# Fitting a nanobody to Zgc:92606

On Zgc:92606, a salmonid protein, this nanobody covers a patch of strands flanked by helices, where oily side chains lie among charged and polar ones.

Target: MDSQYQRSVPLEVRRAEGERVRAKHPDKIPIIVERAARSRAPDLDKKKYLVPSDLTVGQLCFLIRQRVSMRPEEALFFFVNNSLPPSSSPLSAVYEEHHEEDLFLYMTYSNESVYGA

Starting binder: DVQLVESGGGLVQAGGSLRLSCAASGFRMDGRGYYWGRQAPGKGREWVSDIFDAFGFYYYASSVKGRFTISRDNAKNTLYLQMNNLKPEDTALYYCVKSQETTLMLYLFVWGQGTQVTVSS

Folding the sequences together gives this model.
Amino acid sequence: MDSQYQRSVPLEVRRAEGERVRAKHPDKIPIIVERAARSRAPDLDKKKYLVPSDLTVGQLCFLIRQRVSMRPEEALFFFVNNSLPPSSSPLSAVYEEHHEEDLFLYMTYSNESVYGA
Amino acid sequence: DVQLVESGGGLVQAGGSLRLSCAASGFRMDGRGYYWGRQAPGKGREWVSDIFDAFGFYYYASSVKGRFTISRDNAKNTLYLQMNNLKPEDTALYYCVKSQETTLMLYLFVWGQGTQVTVSS
Repeated sequence: MDSQYQRSVPLEVRRAEGERVRAKHPDKIPIIVERAARSRAPDLDKKKYLVPSDLTVGQLCFLIRQRVSMRPEEALFFFVNNSLPPSSSPLSAVYEEHHEEDLFLYMTYSNESVYGA
Repeated sequence: DVQLVESGGGLVQAGGSLRLSCAASGFRMDGRGYYWGRQAPGKGREWVSDIFDAFGFYYYASSVKGRFTISRDNAKNTLYLQMNNLKPEDTALYYCVKSQETTLMLYLFVWGQGTQVTVSS
């Protein structure tokens, strides 16, 4: 388990929040976004995101790039389960395949295209 | 408790202008991370413009540069999008997004519901 959020918050608490959020906002996807451990990209203060289900991976990347204050020429890659999902994929599709037991989708970002384990 | 509500949409002839407003409640329009996006009927979403306050950076999609201007009025707690020389391809649901940086909110982004803009030829 790589997630800092999962290490700091017990499963019972995470699942309760995931269930509540999905019930209250069925049109949205709850996501935990964290920096990959070996990345030199800037870290984010907040990890929790609630986004429209039809937002694509590439569109979420746009928002994260702005928060991370990276230069336009610098690459930023998003990973789910150590794989690069296509940037055109809607987050609803990524969520259905990859959400975790607590009903969050977990993503990591890195300045490198290969996920570091 | 925390909301973004868009207004100012409507039907307008090609070549016309509209000014969209995005009113924030439950937090103050300060800090950074102010965005306008749009979604045309049957299409995916597209980022239109944004403001970074910390360094004064502005973004405009190439399709709207020179025609659209993003601004904000902190006294009125409102974000604006001035849209000039509108074209039929600008027809879309326009929505605002704010990155929420206070400890009172669990999630980073607040999403508005949107206001419809329809440009007729």

The binder's third recognition loop, CDR3, starts along target strand residues K48 to L50, while its other loops and framework cover the target helix bearing F62, L63, Q66 and R67. Numbering is sequential along each chain, rather than by antibody convention.

All structures and outcomes come from comparing computed models, not from measurement. Each step swaps binder residues in the running best, and only improvements carry forward.

## Step 1

Following F52N, S99E and F109L, how does binding compare with the start?

Prediction: It is worse.

Originally, binder F52 rests against target Q66, S99 against R67, and F109 against Y49, L63 and R67. The variant cannot be placed reliably, so its contacts are unknown.

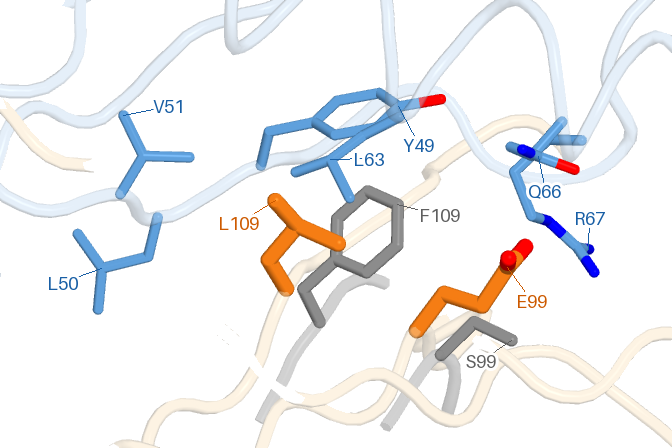
F109L and S99E are overlaid on the earlier pose near target Y49, L63 and R67, with old side chains gray, new ones orange and target residues blue. Only one of the repeated predictions is pictured each time, with dashes for its possible hydrogen bonds; only those that persist from model to model count as bonds in the text.

## Step 2

Do F52R and F109L bring stronger binding?

Prediction: No, binding weakens greatly.

Again, no dependable pose emerges. Both variants so far remove the same two aromatic rings from the binder, so lost packing is a plausible cause.

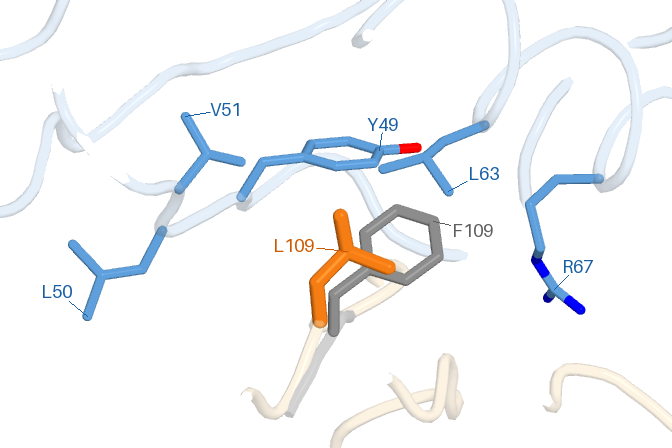
F109L is overlaid on the earlier pose beside target Y49, L63 and R67.

## Step 3

Would I regret ordering F52R, F57A and L106W?

Prediction: No, binding improves, and all three carry forward.

Binder L106 only grazes target K48, but W106 nestles among target V21, P30, I32, K48, Y49, L50 and F104 and hydrogen-bonds to E17. Tryptophan suits such a pocket, offering a broad oily ring with one hydrogen-bond donor.

Binder R52 adds a hydrogen bond to target Q66's backbone, while position 57 has no steady contact either way. The pose shifts, moving binder Y107 out of the pocket and along the strand. W106 looks influential, though it is not tested alone.

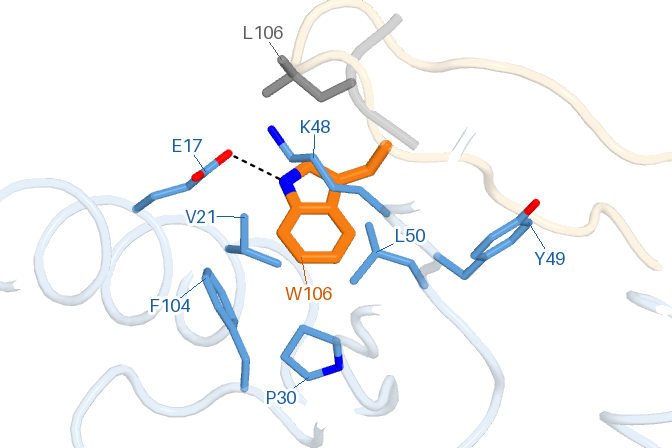
L106W sits among target E17, V21, P30, L50 and F104.

## Step 4

Is the M105G, Y107L variant a stronger binder?

Prediction: Yes, and it becomes the running best.

Binder L107 keeps tyrosine's backbone hydrogen bonds to target K48 and L50 but loses its bond to R67. Binder position 105 still only brushes target K48, to which neighboring binder L104 gains a backbone bond. Glycine's flexibility may help the loop settle.

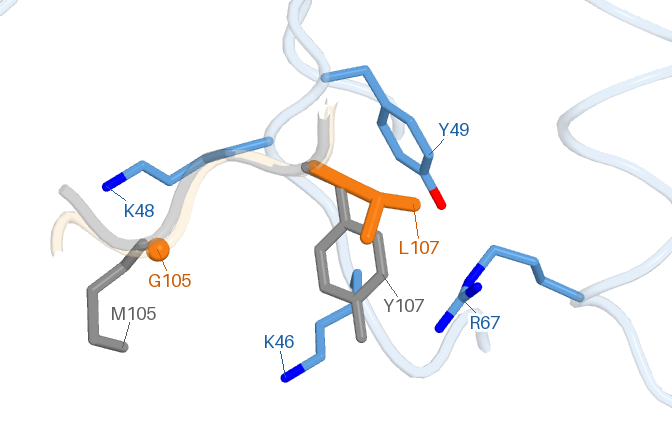
Y107L and M105G appear with target K46, K48, Y49 and R67.

## Step 5

What do Y34F, Y35R and Y58F do to affinity?

Prediction: They reduce it sharply.

Binder R35 preserves tyrosine's contacts with the target helix, and F34 loses only a glancing touch. Binder F58 gives up packing against target Q66 and P72 and a hydrogen bond to M70's backbone. The pose shifts, perhaps reflecting that missing hydroxyl or the new charge beside oily residues.

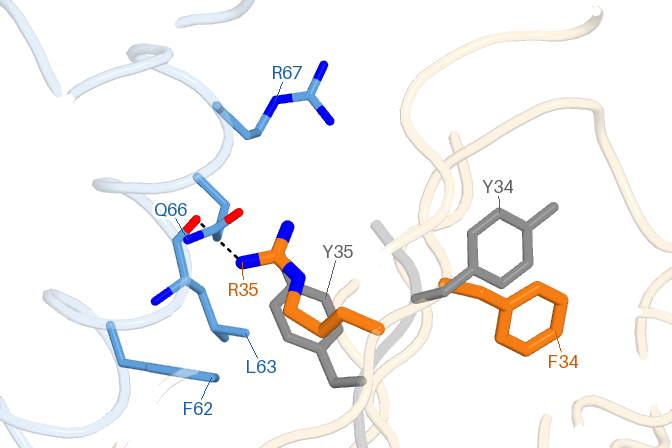
Y35R and Y34F appear with target F62, L63, Q66 and R67.

## Step 6

Is binding better after G33N and L104G, or not?

Prediction: Not better; it is worse.

Binder position 33 loses its backbone hydrogen bond to target Q66, and binder R32 and Y58 lose bonds too. Binder G104 keeps the backbone bond to target K48, although a second consecutive glycine might loosen the loop.

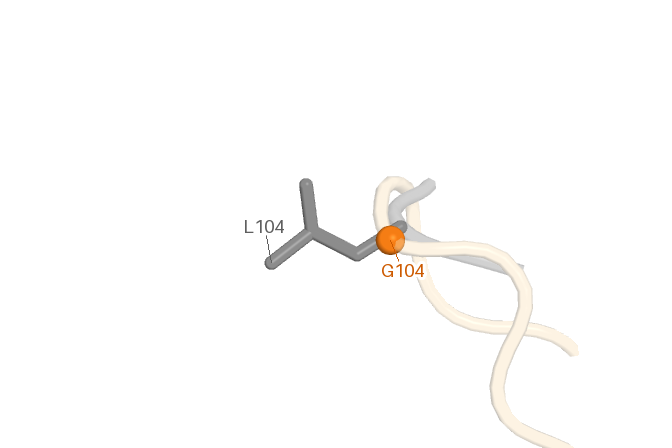
L104G is shown with no target residue close enough to draw.

## Step 7

With R52E and W106E, how does the binder compare with the running best?

Prediction: It binds far worse.

The swaps remove an arginine bonded to target Q66 and the pocket-filling tryptophan. No reliable pose remains, but glutamate probably suits an oily pocket beside negatively charged target E17 poorly.

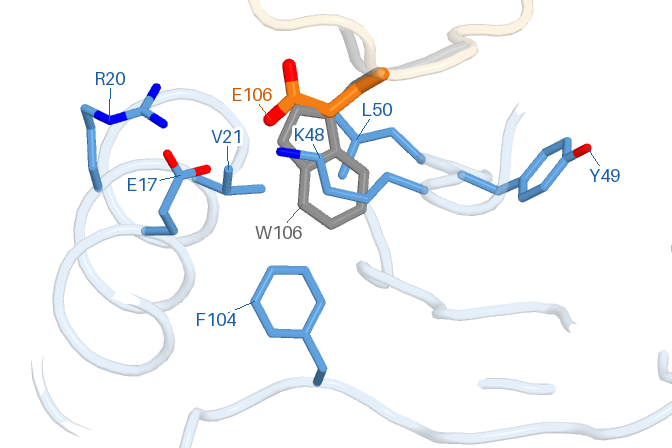
W106E is shown with target E17, V21, L50 and F104.

## Step 8

Do L104F, G105R and L107Y strengthen binding?

Prediction: No, binding weakens.

Binder Y107 recovers its hydrogen bond to target R67, but binder F104 loses the backbone bond to target K48, which R105 merely skims. Much of step 4 is undone, suggesting that the loop's fit outweighs one side-chain bond.

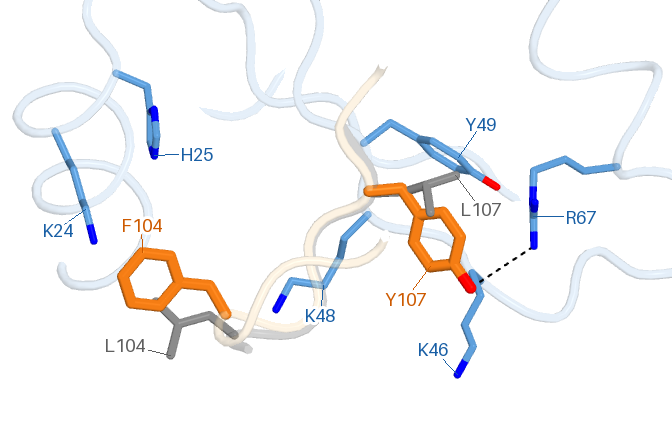
L107Y and L104F appear with target K24, K46, K48, Y49 and R67.

## Step 9

Would I regret D50S and Y59M, binding-wise?

Prediction: Probably; binding gets much worse.

Binder S50 still hydrogen-bonds to target Q66 but loses aspartate's packing against F62 and Q66. Binder M59 hardly reaches target F62, where the tyrosine rests. Both swaps seem to thin the cover over this helix.

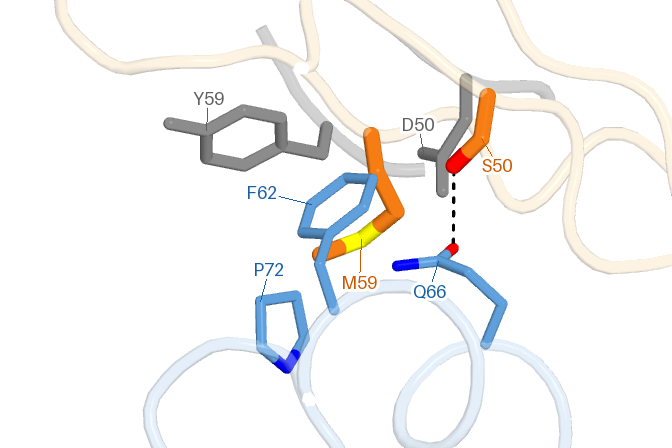
D50S and Y59M appear with target F62, Q66 and P72.

## Step 10

Is the G33N, S99W variant a stronger binder?

Prediction: Yes, and both swaps join the running best.

Where binder S99 just grazes target R67, W99 lies against Y49, V51, L63 and R67, its large ring bridging strand and helix. Binder N33 bonds to target Q66's backbone, replacing glycine's bond to that residue. Since G33N also appears in the unsuccessful step 6, tryptophan is the likelier contributor, though neither swap is isolated.

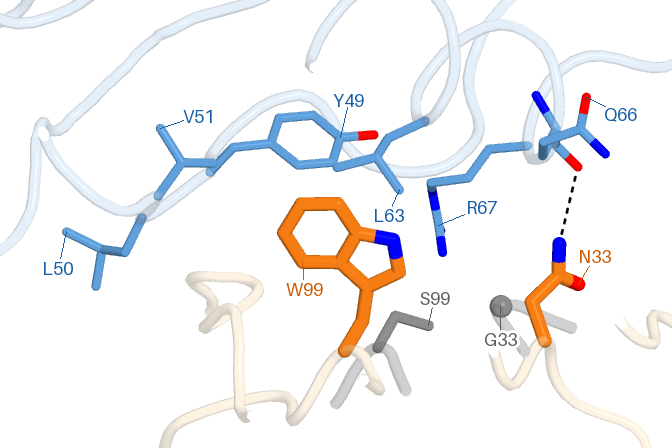
S99W and G33N appear with target Y49, V51, L63, Q66 and R67.

## Step 11

What happens to affinity with D50Y, R52Y and L107E?

Prediction: It falls steeply.

Target Q66 loses hydrogen bonds from binder positions 33 and 50 and most of its contact with position 52. New links, from binder Y35 to target Q66 and a salt bridge from binder E107 to target R67, apparently cannot compensate.

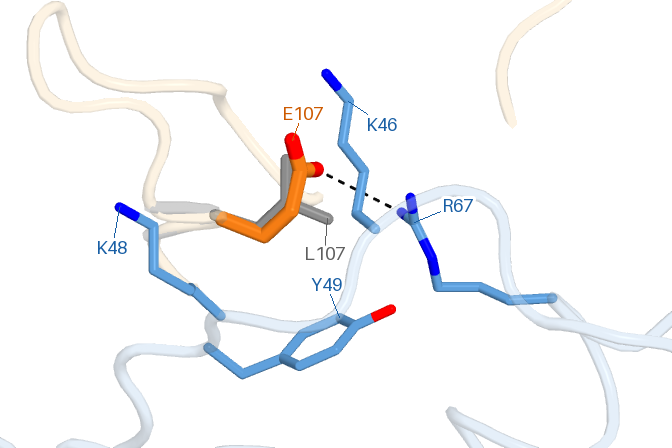
L107E appears beside target K46, K48, Y49 and R67.

## Step 12

Is binding better after Y59D and L104H?

Prediction: No, it is far worse.

Binder H104 retains the backbone bond to target K48. Binder D59, however, loses hold of target F62, as does binder Y35. A short, charged side chain is probably a poor substitute for a ring against phenylalanine.

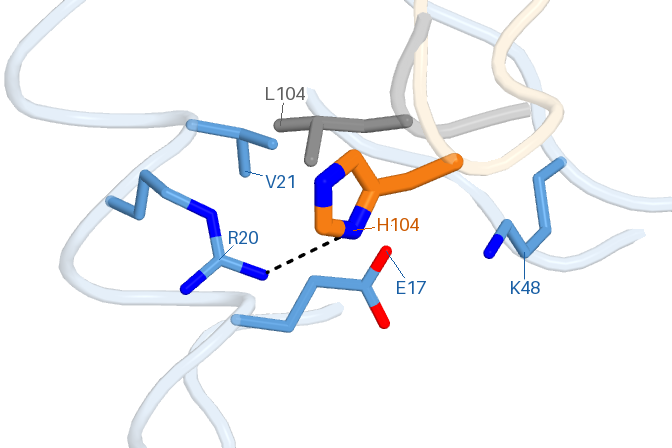
L104H appears with target E17, R20, V21 and K48.

## Step 13

Following Y34M and L107Q, how does binding compare with the running best?

Prediction: It is much weaker.

Binder position 34 remains without steady contact and Q107 keeps leucine's partners, so local contacts do not explain the drop. Elsewhere, binder N33 loses its bond to target Q66, and binder L108 leaves target H25 and K28.

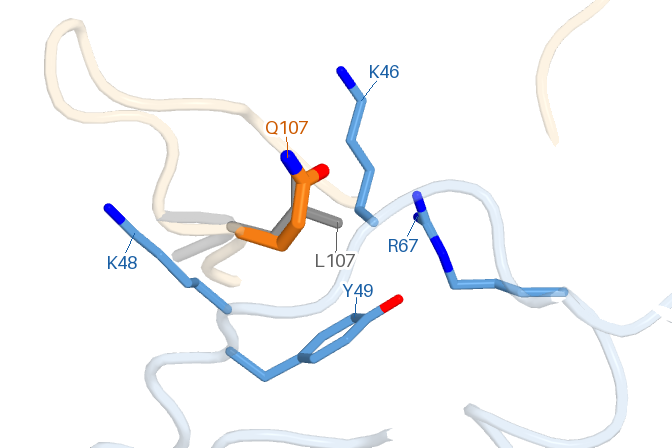
L107Q sits beside target K46, K48, Y49 and R67.

## Step 14

Do Y59V and E101W bring stronger binding?

Prediction: No, binding weakens greatly.

Binder W101 trades a salt bridge with target K46 for packing, while binder V59 no longer reaches target F62. Losing either the charge pair or the aromatic contact could be responsible.

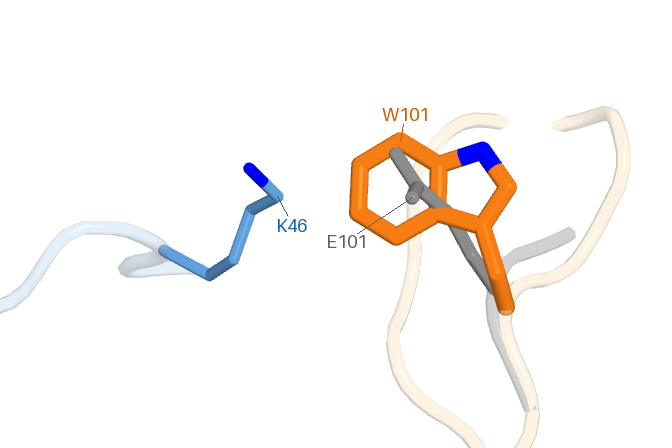
E101W is shown beside target K46.

## Step 15

Are Y35L and W106R swaps I'd regret ordering?

Prediction: Probably; binding gets far worse.

The binder loses one ring from target F62, L63 and Q66 and another from the pocket. The new pose is too uncertain to read, but arginine, despite its attraction to target E17, may fill that oily space poorly.

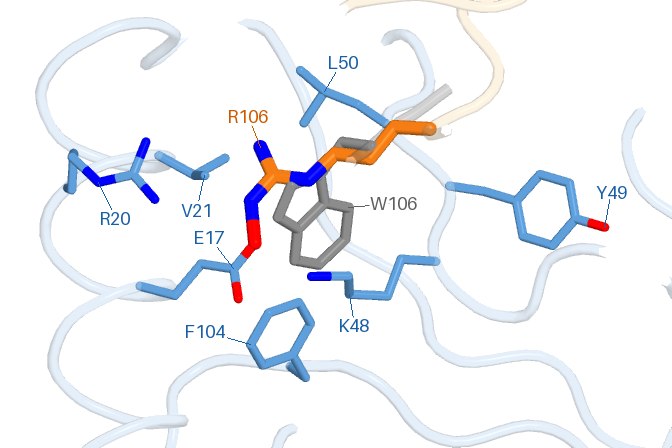
W106R is shown with target E17, V21, L50 and F104.

## Step 16

Is the W99G, L107E variant a stronger binder?

Prediction: No, it is a much weaker one.

Binder G99 loses all of tryptophan's packing between strand and helix. Binder E107 keeps its backbone bonds and again pairs with target R67, which seemingly cannot offset the losses.

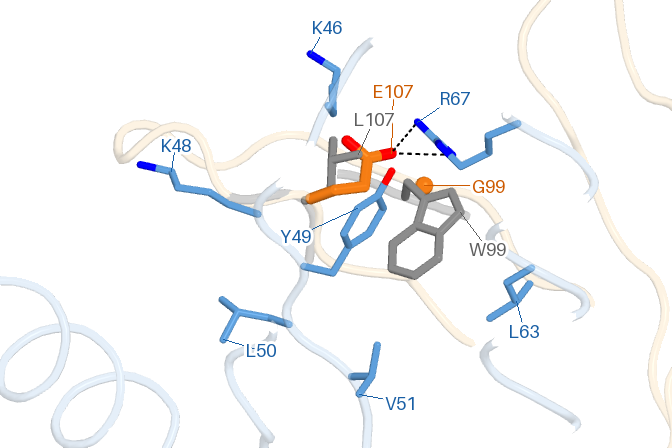
L107E and W99G appear with target K46, Y49, V51, L63 and R67.

## Step 17

What do G105L and F109M do to affinity?

Prediction: They reduce it.

Binder L105 grazes target K48 as glycine does, and binder M109 keeps phenylalanine's contacts while adding target L55. The cost may be indirect: binder Y35 leaves target F62, and binder D50 loses its bond to target Q66.

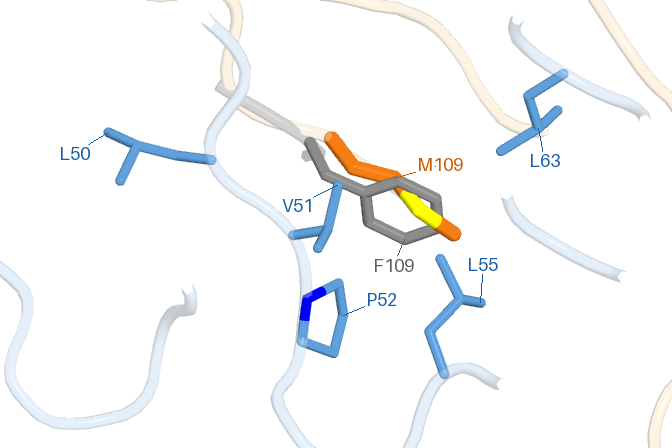
F109M appears with target L50, P52, L55 and L63.

## What this target wants

The best design overall comes from step 10 and carries G33N, F52R, F57A, S99W, M105G, L106W and Y107L. It is predicted to bind far better than the start, with a confidently modelled interface.

Final binder: DVQLVESGGGLVQAGGSLRLSCAASGFRMDGRNYYWGRQAPGKGREWVSDIRDAFGAYYYASSVKGRFTISRDNAKNTLYLQMNNLKPEDTALYYCVKWQETTLGWLLFVWGQGTQVTVSS

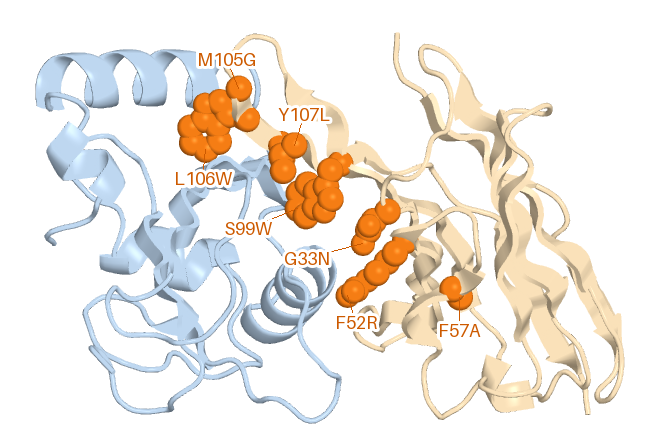
The final complex shows the target in pale blue, the binder in pale orange and changed side chains as orange spheres.

The predictions favor two tryptophan anchors on the binder: W106 in the pocket beside target E17, and W99 between strand and helix. Binder L104, L107 and F109 hold the target strand through backbone hydrogen bonds, with flexible G105 among them, and acidic E101 pairs with target K46.

Over the helix, they favor aromatic binder Y35, W47 and Y59 against target F62, and polar N33, D50 and R52 around target Q66.

Because swaps come in groups, the cautions are inferences. The predictions disfavor binders with a charge at 106, glutamate or glutamine at 107, or no ring at 35, 59, 99 or 109, and a new salt bridge does not rescue a variant that sheds packing and hydrogen bonds.